The RovC-like DNA-binding domain of a T6SS transcription factor from Pseudomonadota poses a mixed chemical problem. Its helices present hydrophobic side chains next to acidic and basic ones, so a partner has to cover greasy surface without stranding charges away from water. The partner here is a 66-residue minibinder. All structures and binding outcomes that follow come from computation rather than measurement.

Target sequence: MVTLTKFPDGLVDPRLGLAAHSHWPFLASEEDDQIVELRGARMRLHKQGKLGEPVAVLIPLDQLFDIRAAAALRLWRALAGRAPGPDLGMLTPERRNRLILALRALDGRLERATYPEIAAVLFDIAPISKRDWISHELRDQTGRLVRLGFSMMRGGYRRLLLHPYRRRV

Starting binder: MTSREFFQRLLRLAQTGSEAAFRELYAEYRASAERDGRSPMSFERAEAFFALARLLGPGVRPFELR

Structure prediction before any mutation:
């Protein structure tokens, strides 16, 4: 999501703006939250009511800075008539962590580690005996991570990267 | 080089390597697979994994048994 705000007076030379007649009807909308389509890509915008030019992007200095900065760059490229790039704003911290675990689980399986061995490493717990594994609380989750890793290797990553409305996995 | 070895090196390279280093690694992998008569992972798939691993950051590293 890209947050738009009124640009503070006098801080930027307006002549550094886009050279073409840029008429951005999404600024005039009364809606605070919008999905717009620019150059074949969907972008989620947030603002407080109507805005006029000059406009700026607001990016808080917090743990989501890189994700928000990437989204802002997509918007800028699209407004400048350039390819926006992939939508990285779909990767919430929880989703990112799950993908990390899935890639490590895949690596473990390619190394021929057993599921209990994978679980012990991924979740930082003591080695799990075969007897304890039969009913272990992490058994289903470990299996799902391994399957997700193989799905991604077979091309499942495209569905992850292309759709902002991705259902929970 | 096996697909497993390639994937391991790809994950390490995603942390600190360049796109040029990745292309060299893929070329080595593809040449090895062709010599052995194996079907290599496509460049498009390998590039997507490299990009995804770079996006996910340093938490993505080779699996190691304790």

In the starting model, the binder's first helix lies against target D107, L110 and E111, its third helix meets L103, M153 and Y157, and its C-terminal loop runs from I100 toward D124. Each candidate is made from, and compared with, the best design so far, called the template.

Predicted binding after R66->L, at the binder's C-terminus, is on par with that of the template. The arginine forms a salt bridge with target D124 and hydrogen bonds to the backbone of A120 and I125, whereas leucine finds no lasting contact. These polar links seem dispensable, perhaps because water competes for them.

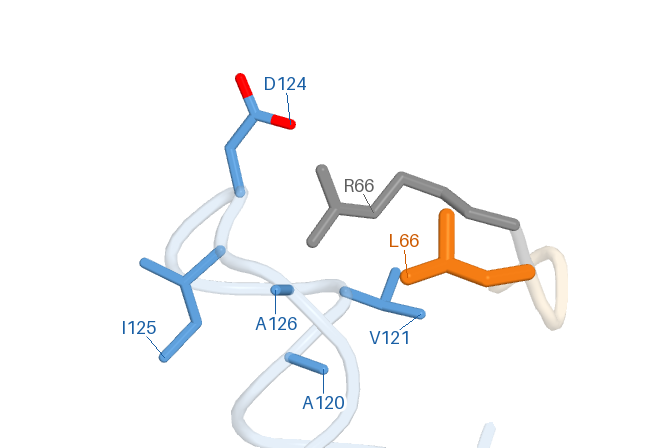
R66->L near target A120, D124 and I125, with the old side chain gray, the new one orange and target residues blue. These views use one predicted model apiece and draw its polar contacts as dashes; some don't hold up in repeat predictions, and the text doesn't count them.

With R4->L and F7->A in the first helix, predicted affinity holds. Position 4 gives up its salt bridge to target E111 but keeps L110, while position 7 leaves L106, D107 and L110. Both now touch M153, and binder Q8 hydrogen bonds to E111, which may compensate.

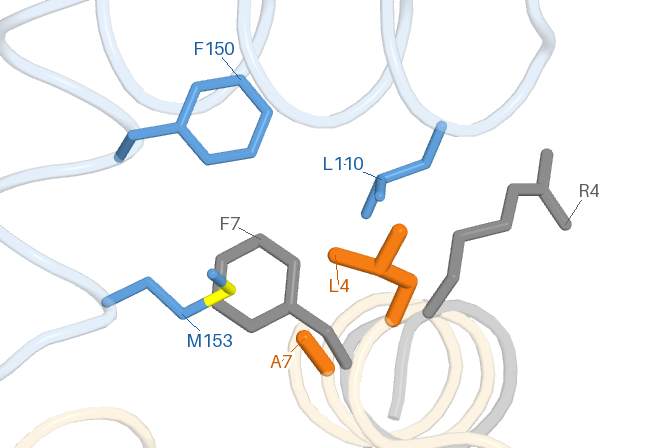
R4->L and F7->A near target L110 and M153, with the old binder superposed on the new pose.

The candidate with L55->P in the third helix and F63->K in the terminal loop has a lower predicted affinity, and no reliable pose. In the template, L55 touches target L88, and F63 sits in a pocket lined by D107, G108, A113, I118 and V121. Proline can disrupt a helix and lysine is costly to bury, so either could be responsible.

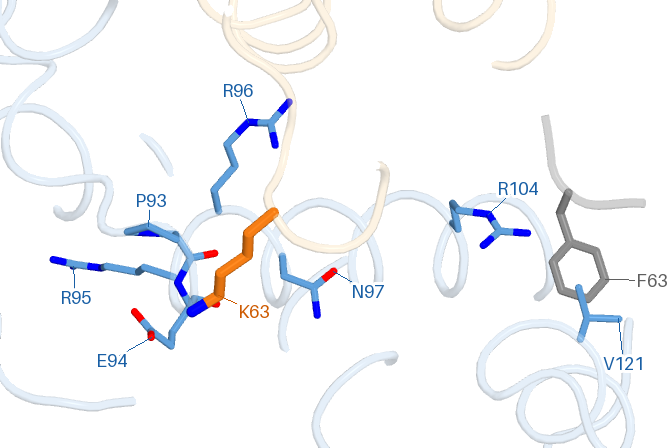
F63->K superposed on the template's pose, with target R104 and V121 among the residues drawn.

Modelled binding after F49->I in the third helix and R66->E at the terminus matches the template's. Phenylalanine spans target L103, M152 and M153, while the smaller isoleucine retains only M153; binder A51 gains contact with Y157. Glutamate loses the arginine's contacts, again suggesting that the bridge to D124 is optional.

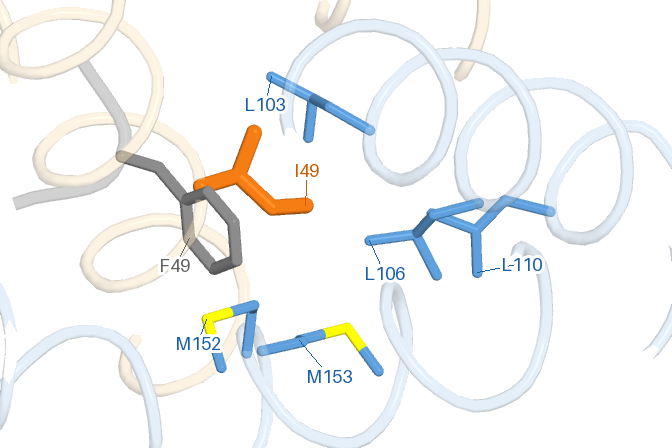
F49->I among target L103, M152 and M153.

Following the loop changes G59->E and L65->D, computed affinity stays level. Position 59 only grazes target I100 either way. Aspartate abandons the leucine's contact with E117, and binder R66 lets go of D124. The new acids probably remain in water, where they cost little.

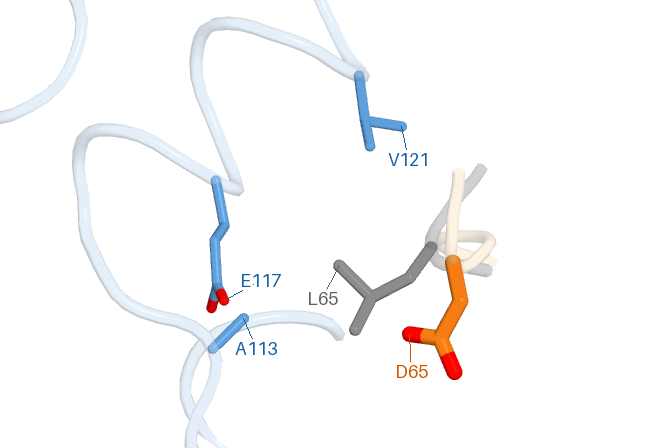
L65->D near target A113, E117 and V121.

The L56->E candidate, altered in the third helix, is predicted to bind less well than the template. Leucine nestles against target R96, L99 and I100, and its backbone hydrogen bonds to R96. Glutamate yields no dependable pose, suggesting that the nearby arginine cannot offset placing a charge on this hydrophobic patch.

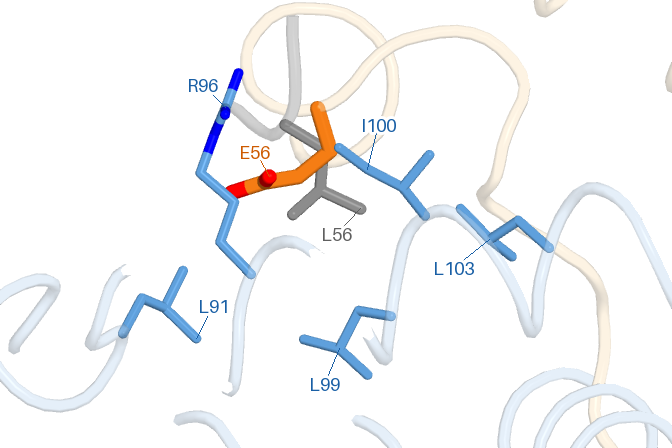
L56->E superposed on the template's pose, near target R96, L99 and I100.

Binding after R4->W, A48->L, L55->I and V60->Y is expected to be worse, and the model cannot place this candidate with confidence. The original residues touch target L110 and E111, Y157, L88, and I100 and L103, respectively. Crowding by the larger side chains is plausible, but no single change can be blamed.

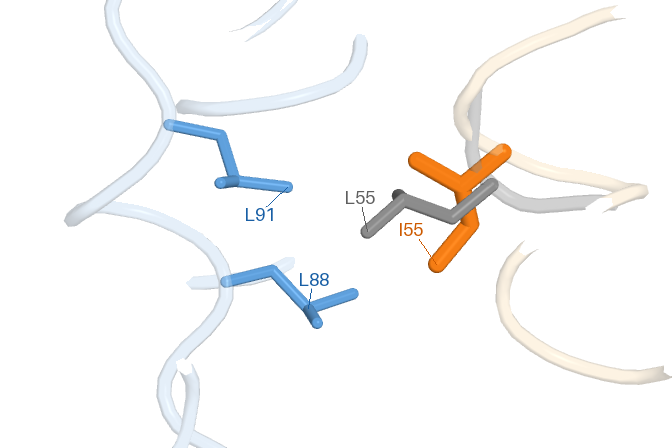
L55->I superposed on the template's pose, beside target L88 and L91.

As a result of L11->W in the first helix and L65->I in the loop, predicted affinity hardly moves. Leucine 11 touches only target D107; tryptophan hydrogen bonds to it and also reaches L103 and R104. However, isoleucine makes only glancing contact, and the pose shifts, pulling binder F7 off L106 and D107. Gains and losses appear to cancel.

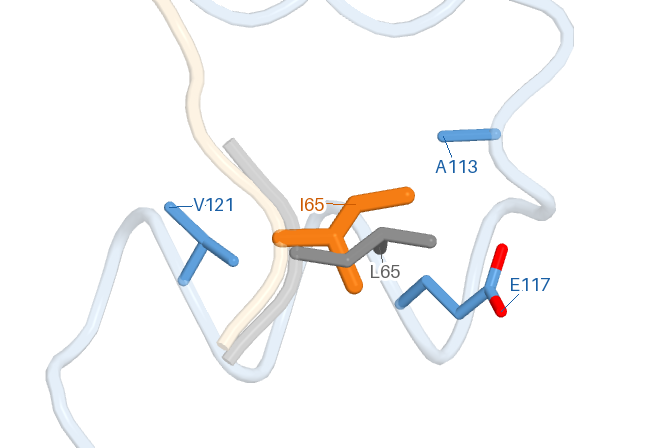
L65->I near target A113, E117 and V121.

The G59->A candidate seems, in the model, to have the same affinity as the template. The added methyl turns the loop's faint touch on target I100 into packing, apparently too small a gain to matter. The starting design remains the template.

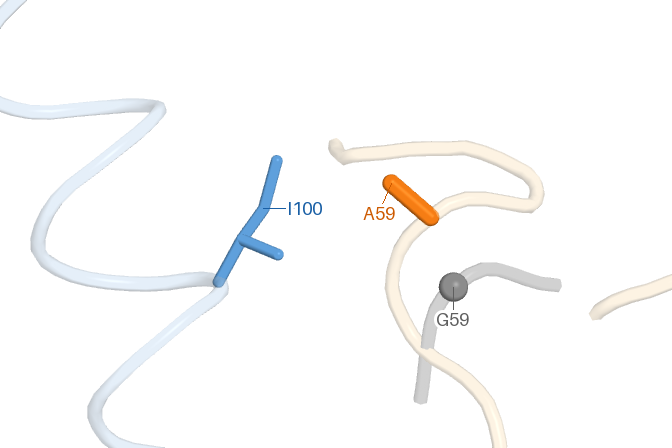
G59->A beside target I100.

Predicted binding after A51->F, in the third helix, is better than the template's. Alanine has no stable contact and phenylalanine merely brushes target L161, so direct packing explains little. The pose shifts, however: binder R45 and F49 gain L110 as R4 and F7 lose it, and A48 gains M153. The benefit may lie in this reseating of the third helix. This candidate becomes the template.

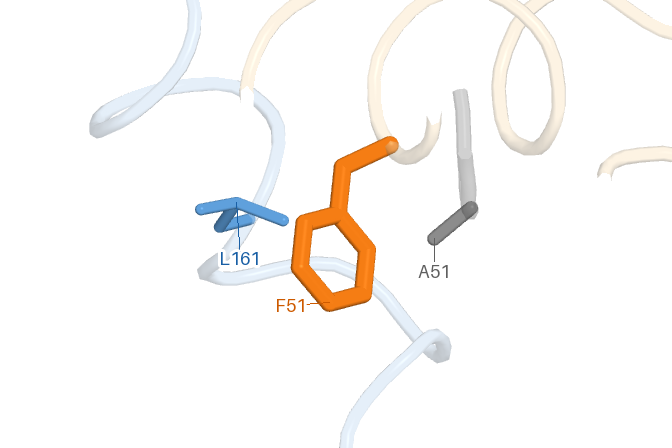
A51->F beside target L161.

With M41->I in a loop and L55->Y in the third helix, computed affinity decreases. M41 has no persistent target contact, while L55 now rests on target L160. No trustworthy pose emerges, leaving the cause unresolved.

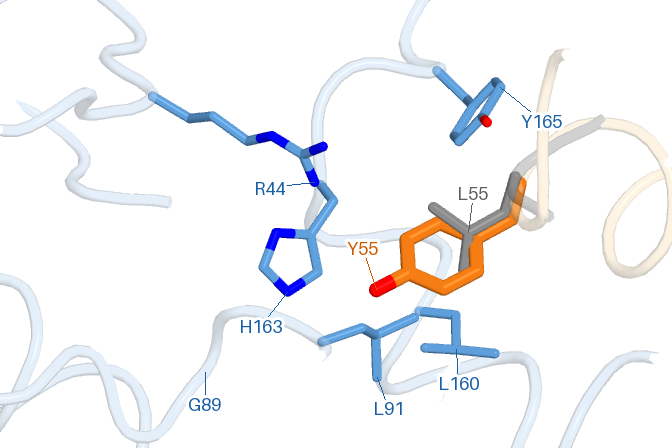
L55->Y superposed on the template's pose, near target L91 and L160.

The F63->D candidate's predicted affinity is far lower, and its pose is undetermined. The change removes the ring from the pocket formed by target G108, A113, I118 and V121 and puts a carboxylate near D107. Lost packing and charge repulsion probably act together.

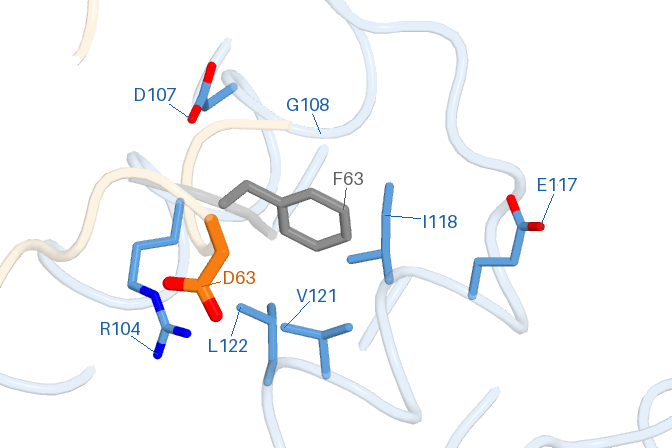
F63->D superposed on the template's pose, near target D107, I118 and V121.

Modelled binding after E47->D and F63->Y is worse than the template's. E47, in the third helix, holds no steady contact, and tyrosine adds only a hydroxyl to the pocket ring. The pose is uncertain, so contacts cannot explain the loss.

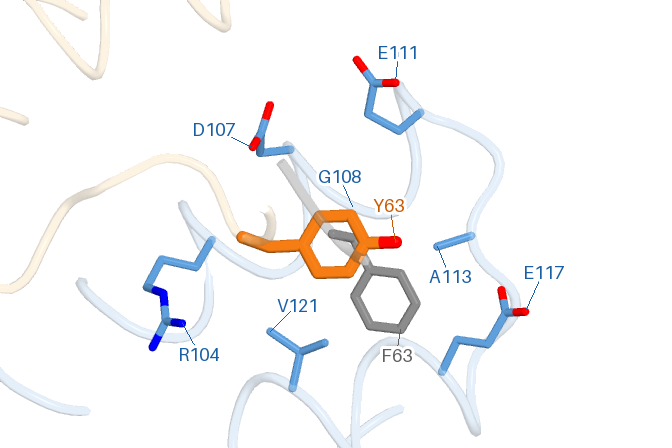
F63->Y near target D107, A113 and V121.

When L11->W accompanies F63->Y, predicted affinity falls. L11 is clear of the target in this template, so tryptophan adds bulk with no established contact to build on. Without a credible pose, its effect cannot be separated from the tyrosine's.

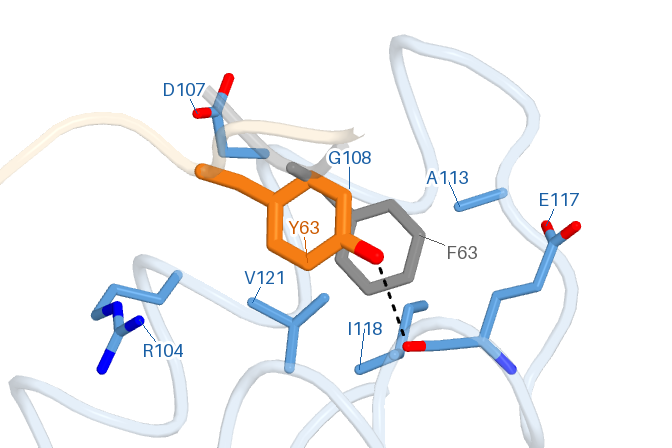
F63->Y near target R104, D107 and I118.

The candidate carrying R30->K, M41->I, F63->E and L65->V has a much lower computed affinity and no settled pose. R30, in the second helix, and M41 lack stable target contacts, while L65 touches target E117. The acid in the pocket is the likeliest cause, by analogy with F63->D.

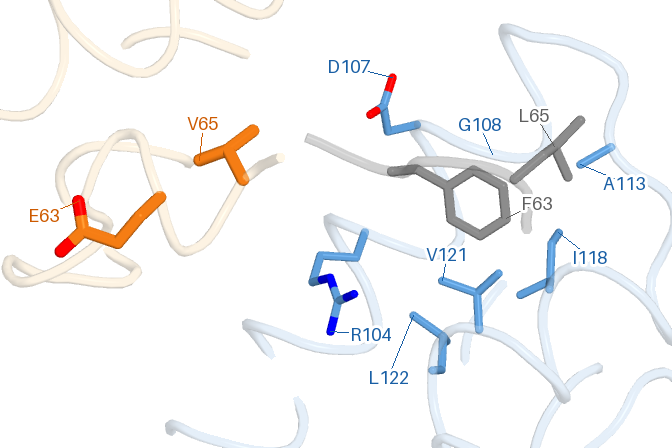
F63->E and L65->V superposed on the template's pose, near target D107, I118 and V121.

Binding after F51->Y and F63->Y is predicted to be weaker. Y63 preserves the pocket contacts and the backbone hydrogen bond to target D107, but its hydroxyl gains no bond. Y51 loses the light touch on L161, and binder L65 and R66 stop packing against E117 and D124. The added polarity seems to go unrewarded in this pose.

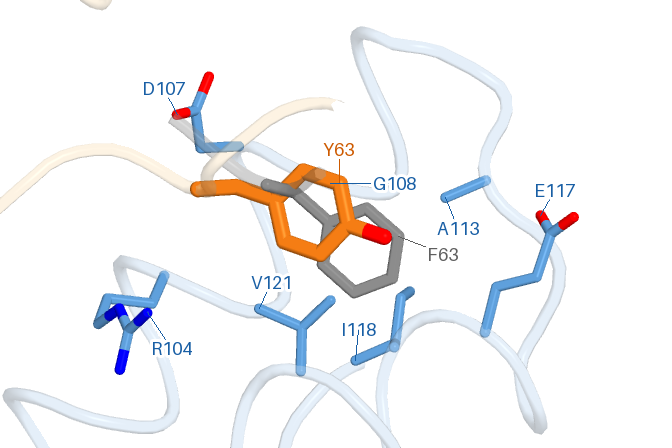
F63->Y among target D107, E117, I118 and V121.

As a result of F51->Y, R54->I, R61->L and R66->K, expected affinity decreases. In the template, R54 has no firm contact, R61 lies against the like-charged target R104, and R66 reaches D124. Removing that apparent repulsion is not enough in this combination, which lacks a convincing pose. F51->Y recurs in weaker candidates, though never alone.

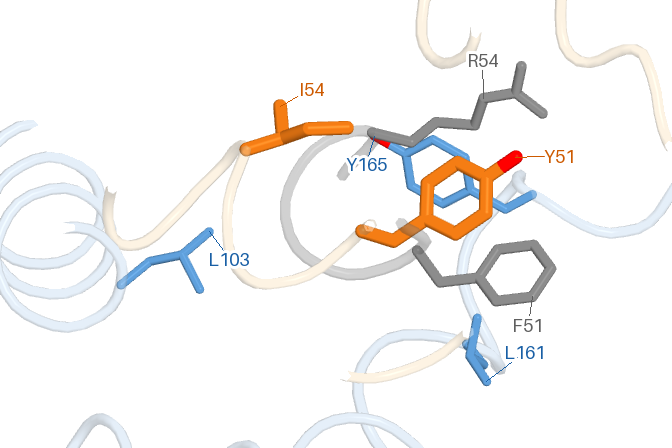
F51->Y and R54->I superposed on the template's pose, near target L161 and Y165.

The candidate with F7->L, R38->E, L55->Y and F63->Y has a far higher predicted affinity. Y55 extends from target L160 to L91 and L161. Y63 keeps the pocket and now hydrogen bonds to the backbone of E117, while the binder backbone at 63 and 65 bonds to R104. L7 loosens its contact with D107, and position 38, in a loop, stays off the interface. Both tyrosines appeared in weaker candidates, so their value seems to depend on context, and no single change earns the credit. This becomes the template.

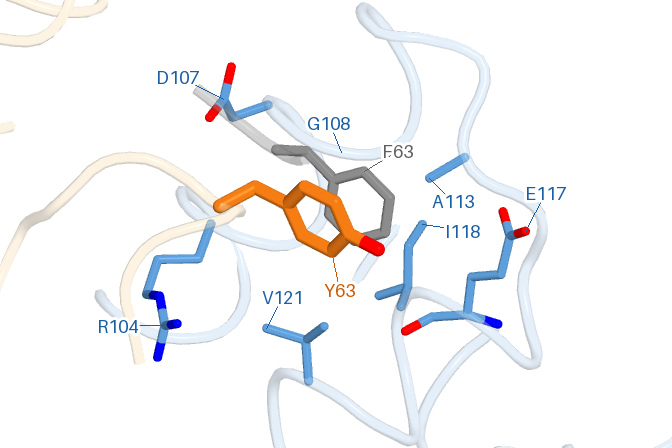
F63->Y among target R104, D107, E117 and V121.

Predicted binding after A48->G and Y63->W is better than the template's. Glycine, in the third helix, nearly releases target M153 and Y157. Tryptophan loses the hydrogen bond to E117 but keeps the backbone bonds and extends its packing to R104 and E117. The broader ring plausibly fills the pocket better, although the two changes are not tested separately. Both are kept.

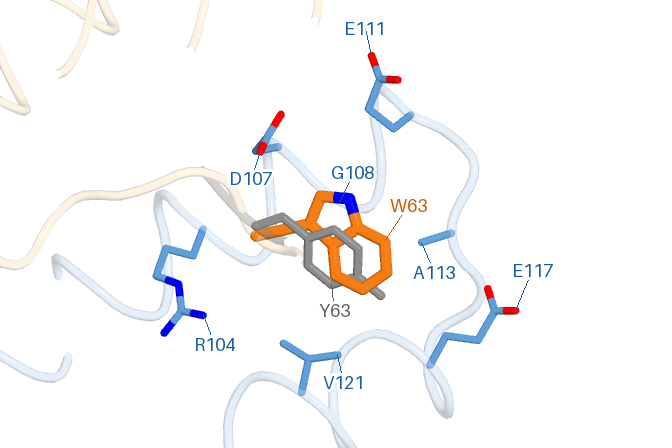
Y63->W among target R104, D107, E117 and V121.

This last candidate is the best overall, predicted to bind far better than the start and modelled with a confident interface. It differs by F7->L, R38->E, A48->G, A51->F, L55->Y and F63->W.

Final binder: MTSREFLQRLLRLAQTGSEAAFRELYAEYRASAERDGESPMSFERAEGFFFLARYLGPGVRPWELR

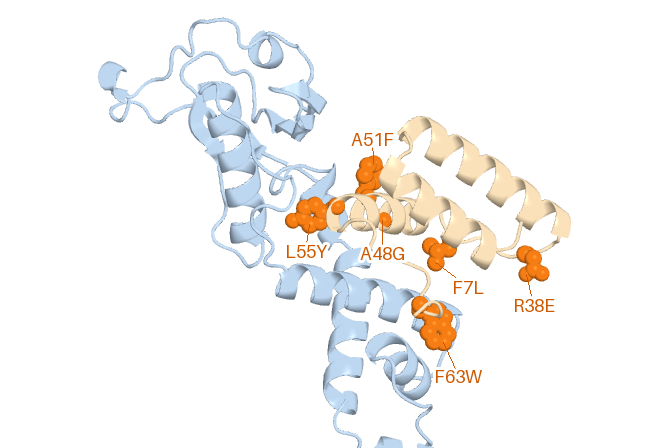
The final complex, with the target pale blue, the binder pale orange and the changed side chains as orange spheres.

For this target, the predictions favor an aromatic residue at binder position 63, tryptophan in the best design, seated among target G108, A113, I118 and V121, with backbone hydrogen bonds holding the loop to R104 and D107. They also favor a hydrophobic face on the third helix: F49 and L52 over target L103 and its neighbors, F51 near L162, Y55 against L91, L160 and L161, and L56 on L99 and I100, with V60 continuing the patch from the loop. Binder E44 and E47 pair with target R158 in the final model, though their contribution is not isolated. Positions 4, 7, 59, 65 and 66 appear tolerant, at least in the starting pose, and the salt bridges from R4 and R66 seem expendable there. The clearest thing to avoid is charge at 56 or 63, especially an acid in the aromatic pocket. Tyrosine at 55 or 63 is favored only in some combinations and should be judged together with the changes around it.